The target is the bacterial immunity protein Imm1.

Target sequence: MDRYQEIWVEGPNDQSLCALINGEVGWLMYLRHKGDTGFSSRNPDYVGAADAEIDYMLNNGQQDWYPASWALPLTLVNQALDYFRSTGTVPPFITWHDDSGD

Starting nanobody binder, numbered sequentially like the target: QVQLVETGGGLVQPGGSLRLSCTASGFSFSHFSVTWYRQAPGKQRELVAVIRFGSDGANYTDSVRGRFTISRDNTKNMVYLQMNSLKPEDTAVYYCNVFRFGSWGQGTQVTVSS

Predicted starting complex, target first:
């Protein structure tokens, strides 16, 4: 099983949920439609170093780094994926950041 | 909703320099890695440079390493690509993007010819 995964789940009305996974953690992104500014997950229970980062390898070969405080335990990531597969709606148990920048 | 705007391209002689700029309306770059890509006629779009979130860390494809510099100014919501020592093989349309966007901007044309 690869350490890195990029998982996309499409909903019935153009919404989508993406998970970037590195081993036992992952980072979630929710889009309401194509071209959406979207939302990304935060971990309110994070207790590590404030400047720690986690890398992710994308399917196109690009490597990205993001704060470790944004990553969730893999069990919660899988729960969010399963919720979205069954409902097509944003998982309500995830803490979301609005990425609109305004 | 998200609209990507690339600027700064042009015609330049070999050995010359250009500075490309990238911004997105309705989206803040400050919390994401931002990538420059390029596409030459008849070729696939290729990764050129990536600037990491929250740091000055950058990665480059081998053919531009040492010649191109990616940078960001989060107060202006801008990402830049400084291109020095340009070669004819750098001729392409240049695009910026963030991983999860499902669409591309118009790009900016860079032409390097003697």
């Amino acid at each position: 099983m690869d350490r890195y995964q990029e998982i996309w789940v499409e909903g019935p009305n153009d919404q989508s949920l993406c998970a970037l996974i590195n081993g036992e953690v992952g980072w979630l992104m929710y889009l309401r439609h194509k071209g959406d500014t979207g939302f990304s997950s935060r971990n309110p229970d994070y207790v590590g170093a404030a400047d720690a980062e986690i890398d992710y390898m994308l399917n196109n070969g690009q490597q990205d780094w993001y704060p470790a405080s944004w990553a969730l335990p893999l069990t919660l990531v899988n729960q969010a994926l399963d919720y979205f597969r069954s409902t097509g709606t944003v998982p309500p148990f995830i803490t979301w950041h609005d990425d609109s920048g305004d | 909703q998200v609209q990507l705007v690339e600027t700064g391209g042009g015609l330049v002689q070999p050995g010359g320099s250009l500075r490309l700029s990238c911004t997105a309306s309705g989206f803040s770059f400050s919390h994401f890695s931002v990538t420059w890509y390029r596409q030459a006629p008849g070729k696939q779009r290729e990764l050129v440079a990536v600037i990491r979130f929250g740091s000055d860390g950058a990665n480059y494809t081998d053919s531009v390493r040492g010649r191109f510099t990616i940078s960001r100014d989060n107060t202006k919501n801008m990402v830049y690509l400084q291109m020095n020592s340009l070669k004819p093989e750098d001729t392409a349309v240049y695009y910026c993007n963030v991983f999860r966007f499902g669409s591309w901007g118009q790009g900016t044309q860079v032409t390097v010819s003697s």

Every structure and binding outcome here comes from computational prediction, and none has been measured.

## Design 1: Arg100Val

Q: In the binder's CDR3, Arg100 rests against target Trp8 and Met29, hydrogen-bonds to the target's Thr37 backbone and forms a salt bridge with its Asp99. Does Arg100Val improve recognition?

A: No, predicted recognition worsens, and the starting design remains the current lead. The binder cannot be placed with confidence. Valine probably lacks both the reach and the charged tip that these contacts require.

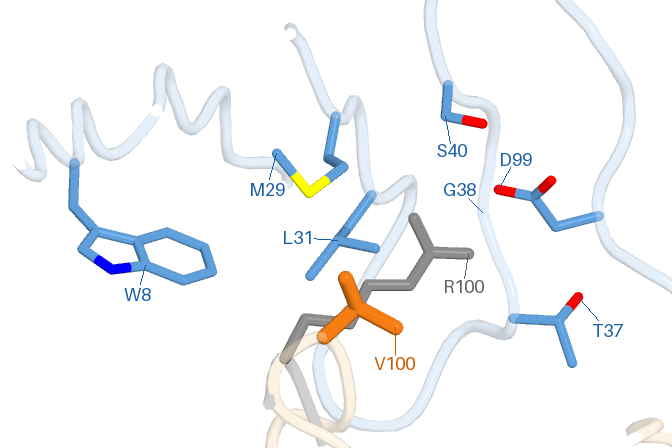
Arg100Val near target Trp8, Met29, Thr37 and Asp99, with the old side chain gray, the new one orange and target residues blue. In every panel, a dashed line is a polar contact in that particular model; the discussion ignores those that don't recur across predictions.

## Design 2: Thr35Tyr

Q: Binder Thr35, in CDR1, hydrogen-bonds to target Gln62. In short, what is the expected effect of Thr35Tyr on binding?

A: Essentially none is expected, so the current lead stays. Tyrosine bonds to target Asp64 instead, while binder Val50 and Phe99 lose touch with target Gln62 and Trp8, respectively. One polar contact seems to substitute for another.

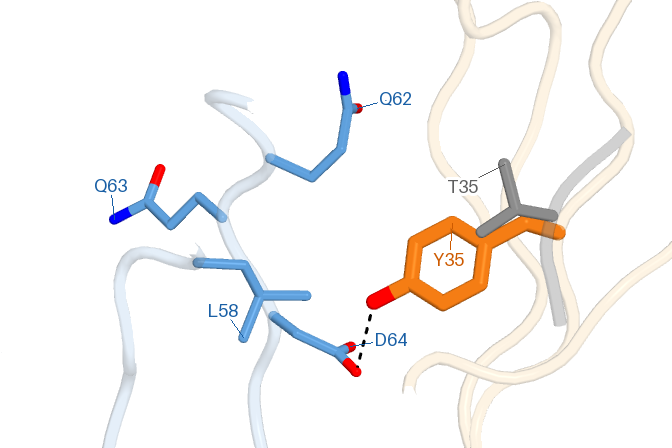
Thr35Tyr beside target Gln62 and Asp64.

## Design 3: Phe99Met

Q: Binder Phe99, in CDR3, sits against target Trp8, Leu20, Met29 and Leu58. What would you expect Phe99Met to do to binding strength?

A: It is predicted to weaken it, and is dropped. No reliable binding arrangement emerges. Methionine is hydrophobic, but a flexible chain may cover this patch on the target's strands less well than a flat, rigid ring.

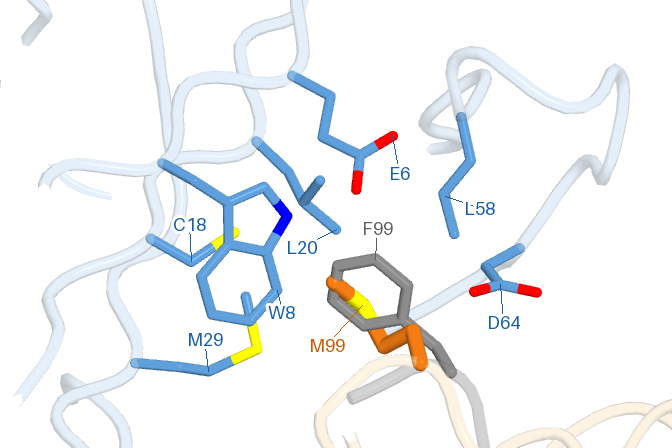
Phe99Met among target Trp8, Leu20, Met29 and Leu58.

## Design 4: Phe99Val

Q: Binder Phe99 still occupies that hydrophobic patch in the current lead. How would you rate Phe99Val?

A: Harmful, by prediction, so phenylalanine stays. Again the binder's position is uncertain. Valine is probably too short to span the patch, and the two substitutions together suggest that hydrophobicity alone is insufficient.

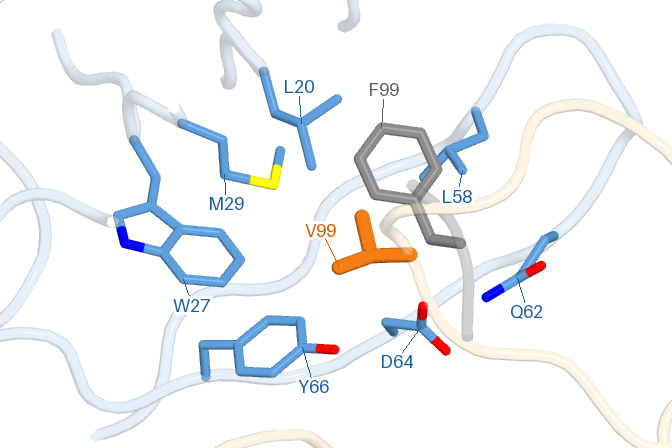
Phe99Val near target Leu20, Met29 and Leu58.

## Design 5: Phe32Ser

Q: Binder Phe32, in CDR1, touches target Trp27 and Asp99. Following Phe32Ser, how does the binder compare with the current lead?

A: It is predicted to bind comparably and is not adopted. Serine finds no lasting partner, and binder His31 and Ser33 lose their contacts with target Trp70 and Tyr66, respectively. These contacts apparently contribute little in the starting design.

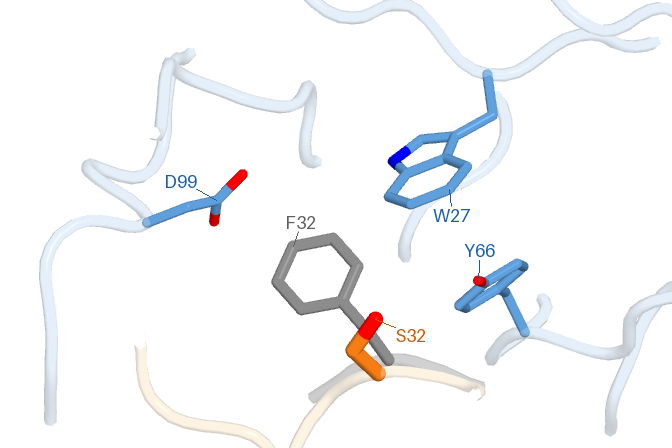
Phe32Ser near target Trp27, Tyr66 and Asp99.

## Design 6: Arg52Trp and Gly54Phe

Q: In the binder's CDR2, Arg52 lies against target Trp65, while Gly54 has no consistent contact. Do Arg52Trp and Gly54Phe together compromise binding?

A: No, they bring a large predicted improvement, and this becomes the current lead. Trp52 keeps the contact with target Trp65 and hydrogen-bonds to the target's Gln63 backbone. Phe54 settles against target Asp51, Glu53, Tyr66 and Pro67. In CDR1, binder His31 moves from target Trp70 to Asp102, and binder Phe32 leaves target Trp27 and Asp99. Added aromatic packing plausibly explains the gain, though this design cannot divide the credit between the mutations.

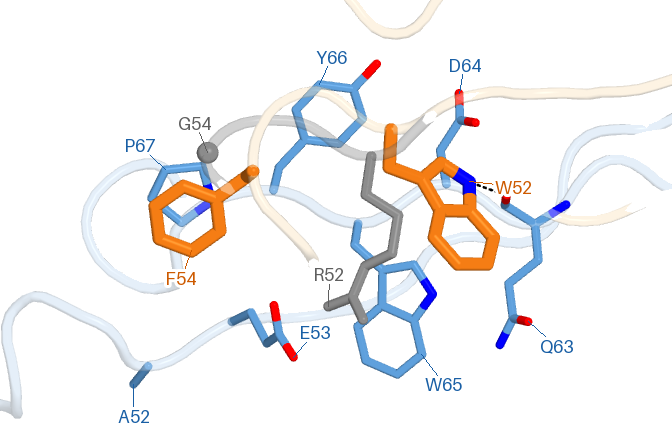
Arg52Trp and Gly54Phe alongside target Glu53, Gln63, Trp65, Tyr66 and Pro67.

## Design 7: Ser33Gly and Ser55Arg

Q: Binder Ser33, in CDR1, only grazes target Asp64 and Tyr66, and binder Ser55, in CDR2, touches target Trp65. Do Ser33Gly and Ser55Arg improve recognition?

A: No, recognition is predicted to worsen, and neither is kept. Gly33 makes no stable contact. Arg55 stays against target Trp65 and forms a salt bridge with target Glu53, but binder Phe54 loses target Asp51. Glycine may loosen CDR1, or arginine may disturb CDR2; either mutation could be responsible.

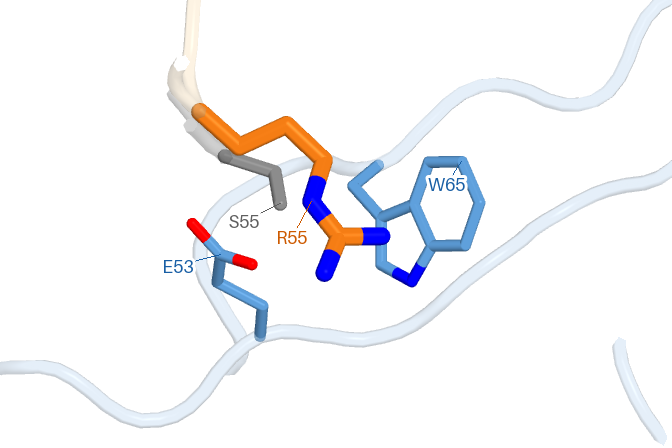
Ser55Arg beside target Glu53 and Trp65.

## Design 8: Phe32Ile

Q: In the current lead, binder Phe32 rests on target Thr37. What effect is Phe32Ile expected to have?

A: It is expected to diminish binding greatly, and is discarded. Isoleucine touches target Tyr66 instead, while binder Phe54 loses that residue and binder Ser55 loses target Trp65. Since serine was tolerated in the starting design, the trouble may be a branched side chain unsettling the new CDR2 packing.

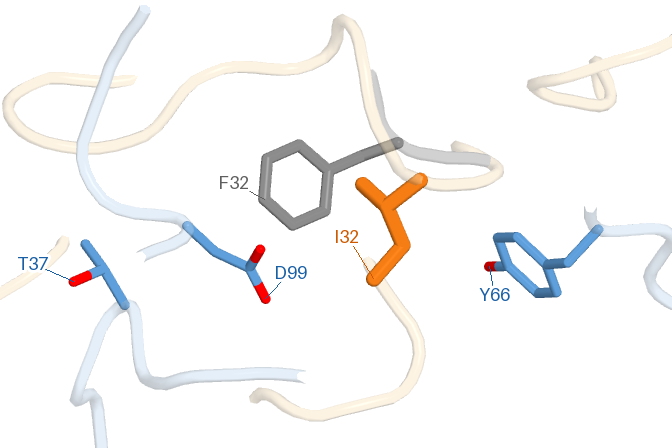
Phe32Ile near target Thr37, Tyr66 and Asp99.

## Design 9: Ser33Tyr

Q: Binder Ser33 makes only glancing contact with target Asp64 and Tyr66. What would Ser33Tyr do to binding strength, if anything?

A: The prediction is a sharp weakening, so the current lead stands. Tyrosine presses against target Asp64, Trp65 and Tyr66 and bonds to the Trp65 backbone. However, binder Val2 and Tyr37 lose hydrogen bonds to target Gly35 and Gln62, respectively, and binder Phe54 loses target Asp51. The ring is probably too bulky, displacing the binder elsewhere.

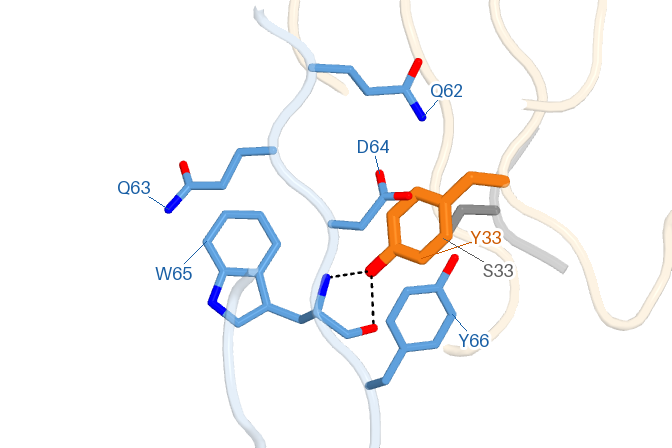
Ser33Tyr beside target Asp64, Trp65 and Tyr66.

## Design 10: Gly102Lys

Q: Binder Gly102, in CDR3, scarcely reaches target Gly35. How does Gly102Lys rate as a modification?

A: Beneficial, according to the prediction, and it joins the current lead. Lysine lies along target Trp8 and Leu31, forms a salt bridge with target Glu10 and hydrogen-bonds to target Ser16. Binder Tyr37 gives up bonds to target Asn60 and Gln62. The gain likely comes from a side chain long enough to reach surface that glycine left unused.

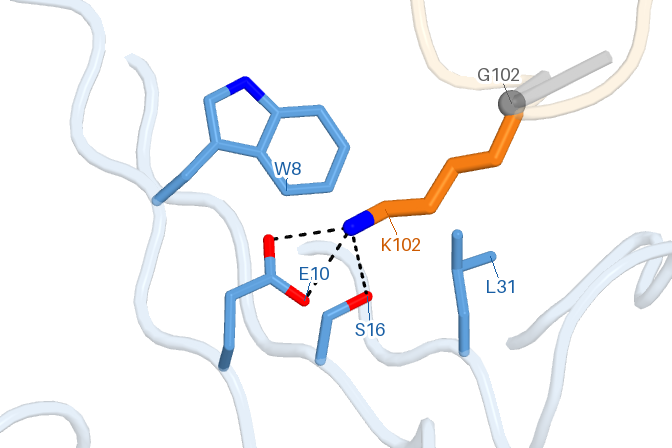
Gly102Lys among target Trp8, Glu10, Ser16 and Leu31.

## Design 11: Phe54Leu

Q: Binder Phe54 contacts target Asp51, Glu53, Tyr66 and Pro67. After Phe54Leu, how does binding compare with the current lead?

A: Predicted binding is worse, and phenylalanine is retained. Leucine keeps most of these partners but trades target Asp51 for Trp65, and binder Ser55 loses target Glu53 and Trp65. A broad ring probably fits this surface better and helps position its neighbor.

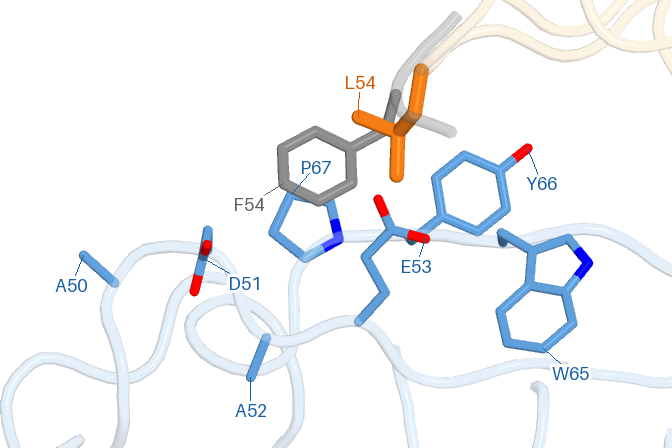
Phe54Leu near target Asp51, Glu53, Trp65, Tyr66 and Pro67.

## Design 12: Phe54Leu and Lys102Leu

Q: Binder Phe54 spans target Asp51, Glu53, Tyr66 and Pro67, while binder Lys102 reaches target Trp8, Glu10, Ser16 and Leu31. Does combining Phe54Leu with Lys102Leu compromise binding?

A: Yes, severely in the prediction, and both are rejected. Leu54 repeats its previous contacts. Leu102 touches target Trp8, Leu31 and Lys34 but cannot make lysine's polar bonds. The drop exceeds that of Phe54Leu alone, so losing those bonds may matter more once CDR2 is weakened.

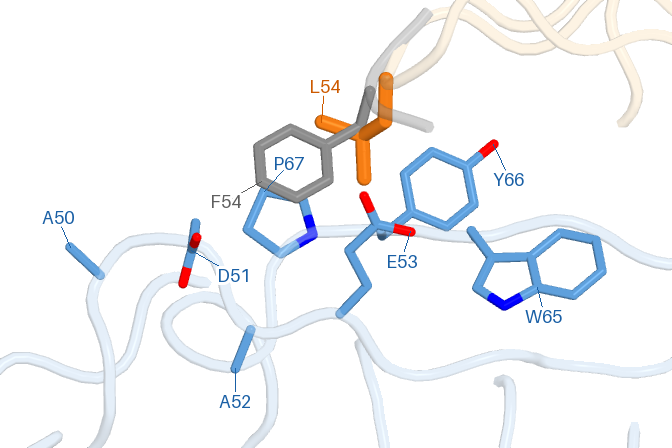
Phe54Leu beside target Glu53, Trp65, Tyr66 and Pro67.

## Design 13: Ser33Val

Q: Binder Ser33 brushes target Asp64, Trp65 and Tyr66. Does Ser33Val improve recognition?

A: Yes, predicted recognition improves, making this the current lead. Valine fits against target Asp64 and Tyr66. Binder Trp52 also gains target Asp64, and binder Tyr37 regains its bond to target Gln62, although binder Phe54 and Ser55 each shed a contact. Valine seems to fill a small gap without tyrosine's crowding.

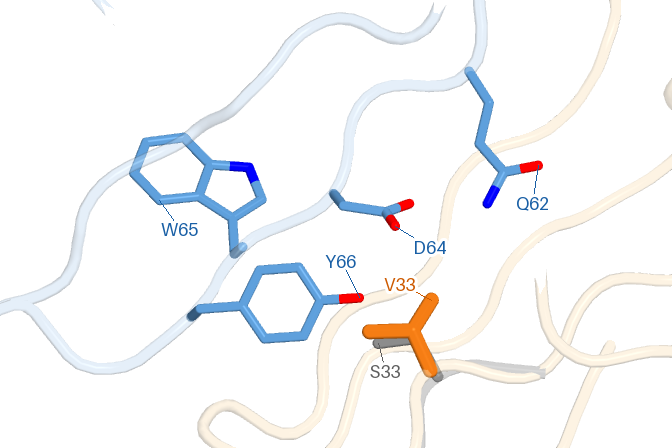
Ser33Val next to target Asp64, Trp65 and Tyr66.

## Design 14: Phe53Tyr

Q: Binder Phe53, in CDR2, nestles against target Tyr66, Pro67 and Trp70. Briefly, what should we expect from Phe53Tyr?

A: Binding is expected to fall steeply, so the mutation is dropped. Tyrosine keeps target Pro67 and Trp70 but loses Tyr66, and binder Val50 loses target Gln62. The added hydroxyl finds no hydrogen-bond partner on the target and may shift the ring out of a snug, nonpolar site.

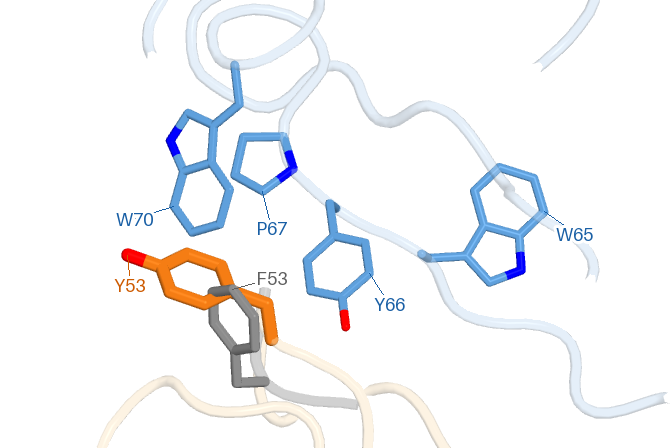
Phe53Tyr among target Tyr66, Pro67 and Trp70.

## Design 15: Trp52Arg

Q: Binder Trp52 lies along target Gln63, Asp64 and Trp65, bonding to the Gln63 backbone. What would restoring arginine, Trp52Arg, do to binding strength?

A: Probably nothing, the prediction suggests, so tryptophan stays. Arginine still touches target Trp65 and adds a salt bridge to target Glu53, which may offset the lost contacts. This hints that Gly54Phe supplied much of the gain in design 6, although the binder has changed since.

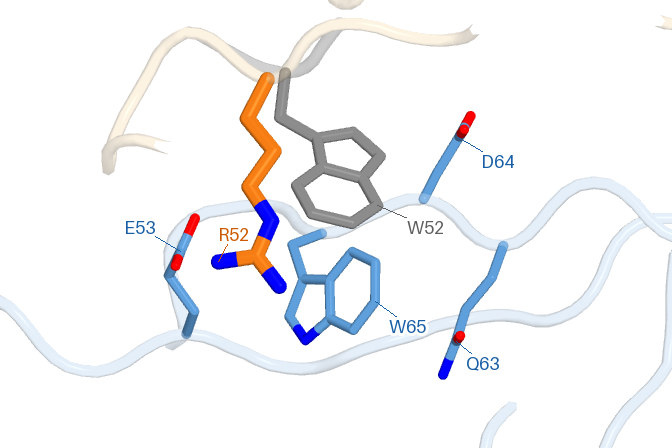
Trp52Arg near target Glu53, Gln63, Asp64 and Trp65.

## Design 16: Thr35Ile

Q: Binder Thr35 both leans on and hydrogen-bonds to target Gln62. How would you rate Thr35Ile?

A: Very harmful, as modelled, and it is set aside. Isoleucine still touches target Gln62 but cannot bond to it. Binder Tyr37 loses its own bond there, and binder Trp52 loses target Asp64. Threonine and the tolerated tyrosine both carry a hydroxyl, suggesting that this position needs a polar partner for the target.

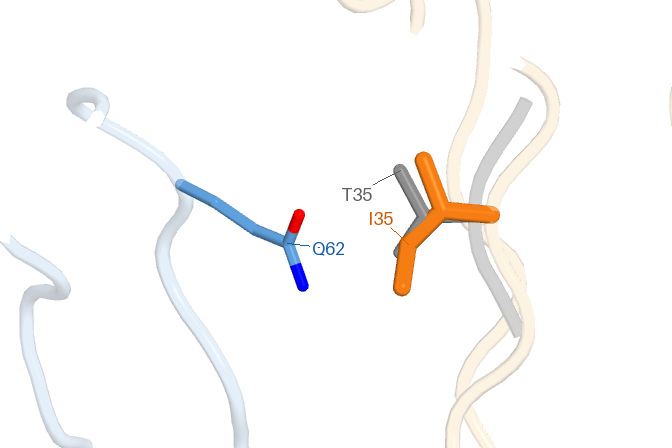
Thr35Ile beside target Gln62.

## Design 17: Lys102Glu

Q: Binder Lys102 now rests on target Trp8 and pairs with target Glu10. Following Lys102Glu, how does the binder compare with the current lead?

A: Its predicted binding is comparable, and lysine stays. Glutamate sits near the like-charged target Glu10 but forms a salt bridge with target Lys34. With both charges available nearby, having a side chain that reaches the target may matter more than its sign.

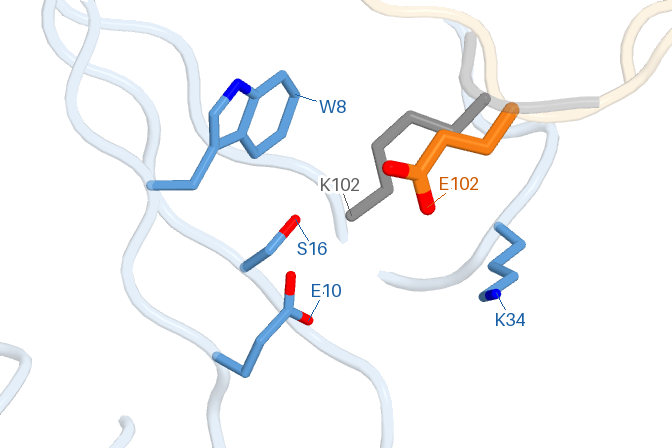
Lys102Glu near target Trp8, Glu10 and Lys34.

## Design 18: Trp52Arg and Phe101Leu

Q: Binder Trp52 covers target Gln63 through Trp65, and binder Phe101, in CDR3, touches target Thr37. Do Trp52Arg and Phe101Leu compromise binding?

A: No, they are predicted to match the current lead, which is kept. Arg52 again pairs with target Glu53. Leu101 touches target Gly35 and Thr37 and makes a backbone hydrogen bond to Gly35, while binder Val2 loses its equivalent bond. As Trp52Arg alone was neutral, position 101 probably does not need a ring.

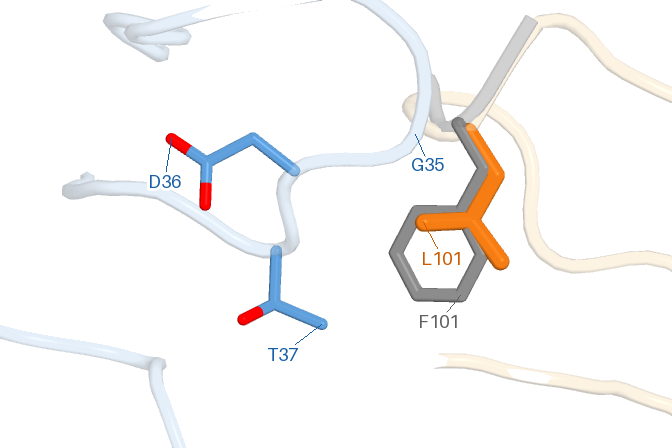
Phe101Leu beside target Gly35, Asp36 and Thr37.

## Design 19: Val33Asn and Lys102Leu

Q: Binder Val33 sits against target Asp64 and Tyr66, and binder Lys102 contacts target Trp8 and Glu10. Do Val33Asn and Lys102Leu improve recognition?

A: No, predicted recognition is about the same, and neither is adopted. Asn33 hydrogen-bonds to target Asp64, Tyr66 and the Trp65 backbone. Leu102 trades the salt bridge for packing against target Leu31 and Lys34, while keeping Trp8. Both may be tolerated, or one may offset the other.

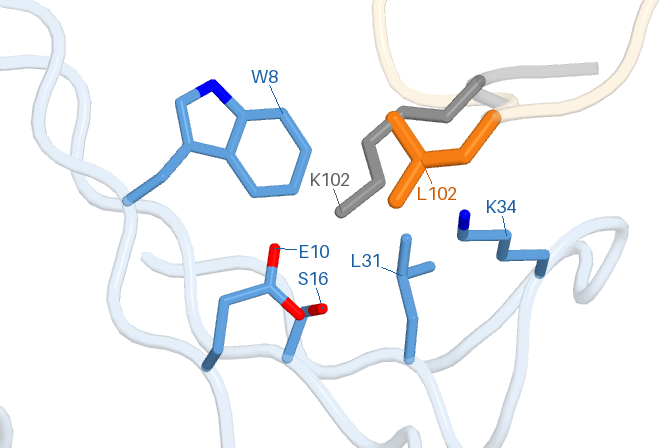
Lys102Leu near target Trp8, Glu10, Leu31 and Lys34.

## What the target wants

The best overall is design 13, which carries Ser33Val, Arg52Trp, Gly54Phe and Gly102Lys and is predicted to bind far better than the start, with a confidently modelled interface.

Final sequence: QVQLVETGGGLVQPGGSLRLSCTASGFSFSHFVVTWYRQAPGKQRELVAVIWFFSDGANYTDSVRGRFTISRDNTKNMVYLQMNSLKPEDTAVYYCNVFRFKSWGQGTQVTVSS

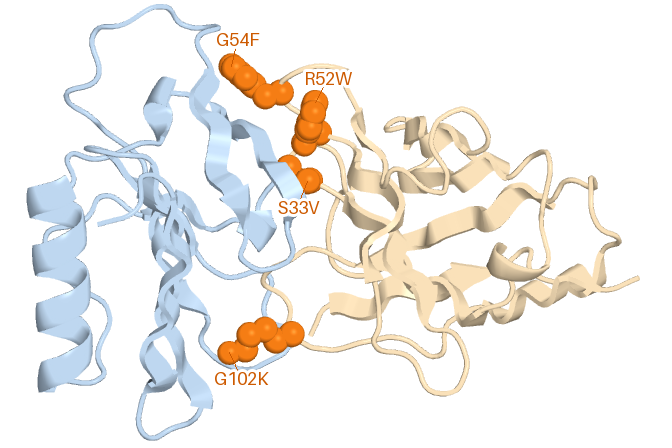
The whole final complex, with the target pale blue, the binder pale orange and side chains that differ from the start as orange spheres.

The predictions favor two anchors. In the binder's CDR3, Phe99 covers the hydrophobic patch of target Trp8, Leu20, Met29 and Leu58, while Arg100 reaches target Thr37 and Asp99. In CDR2, Phe53 and Phe54 pack around target Pro67, extending to Trp70 and Glu53, respectively.

Around these, the predictions favor a compact side chain such as valine at binder position 33 and a hydroxyl at 35, facing target Gln62 or Asp64. Position 102 benefits from a side chain that reaches the target, with either charge accepted. Position 52 takes tryptophan or arginine, and 101 appears to tolerate leucine.

They argue against nonaromatic replacements at binder positions 54 and 99, valine at 100, tyrosine at 33 or 53, and isoleucine at 32 or 35.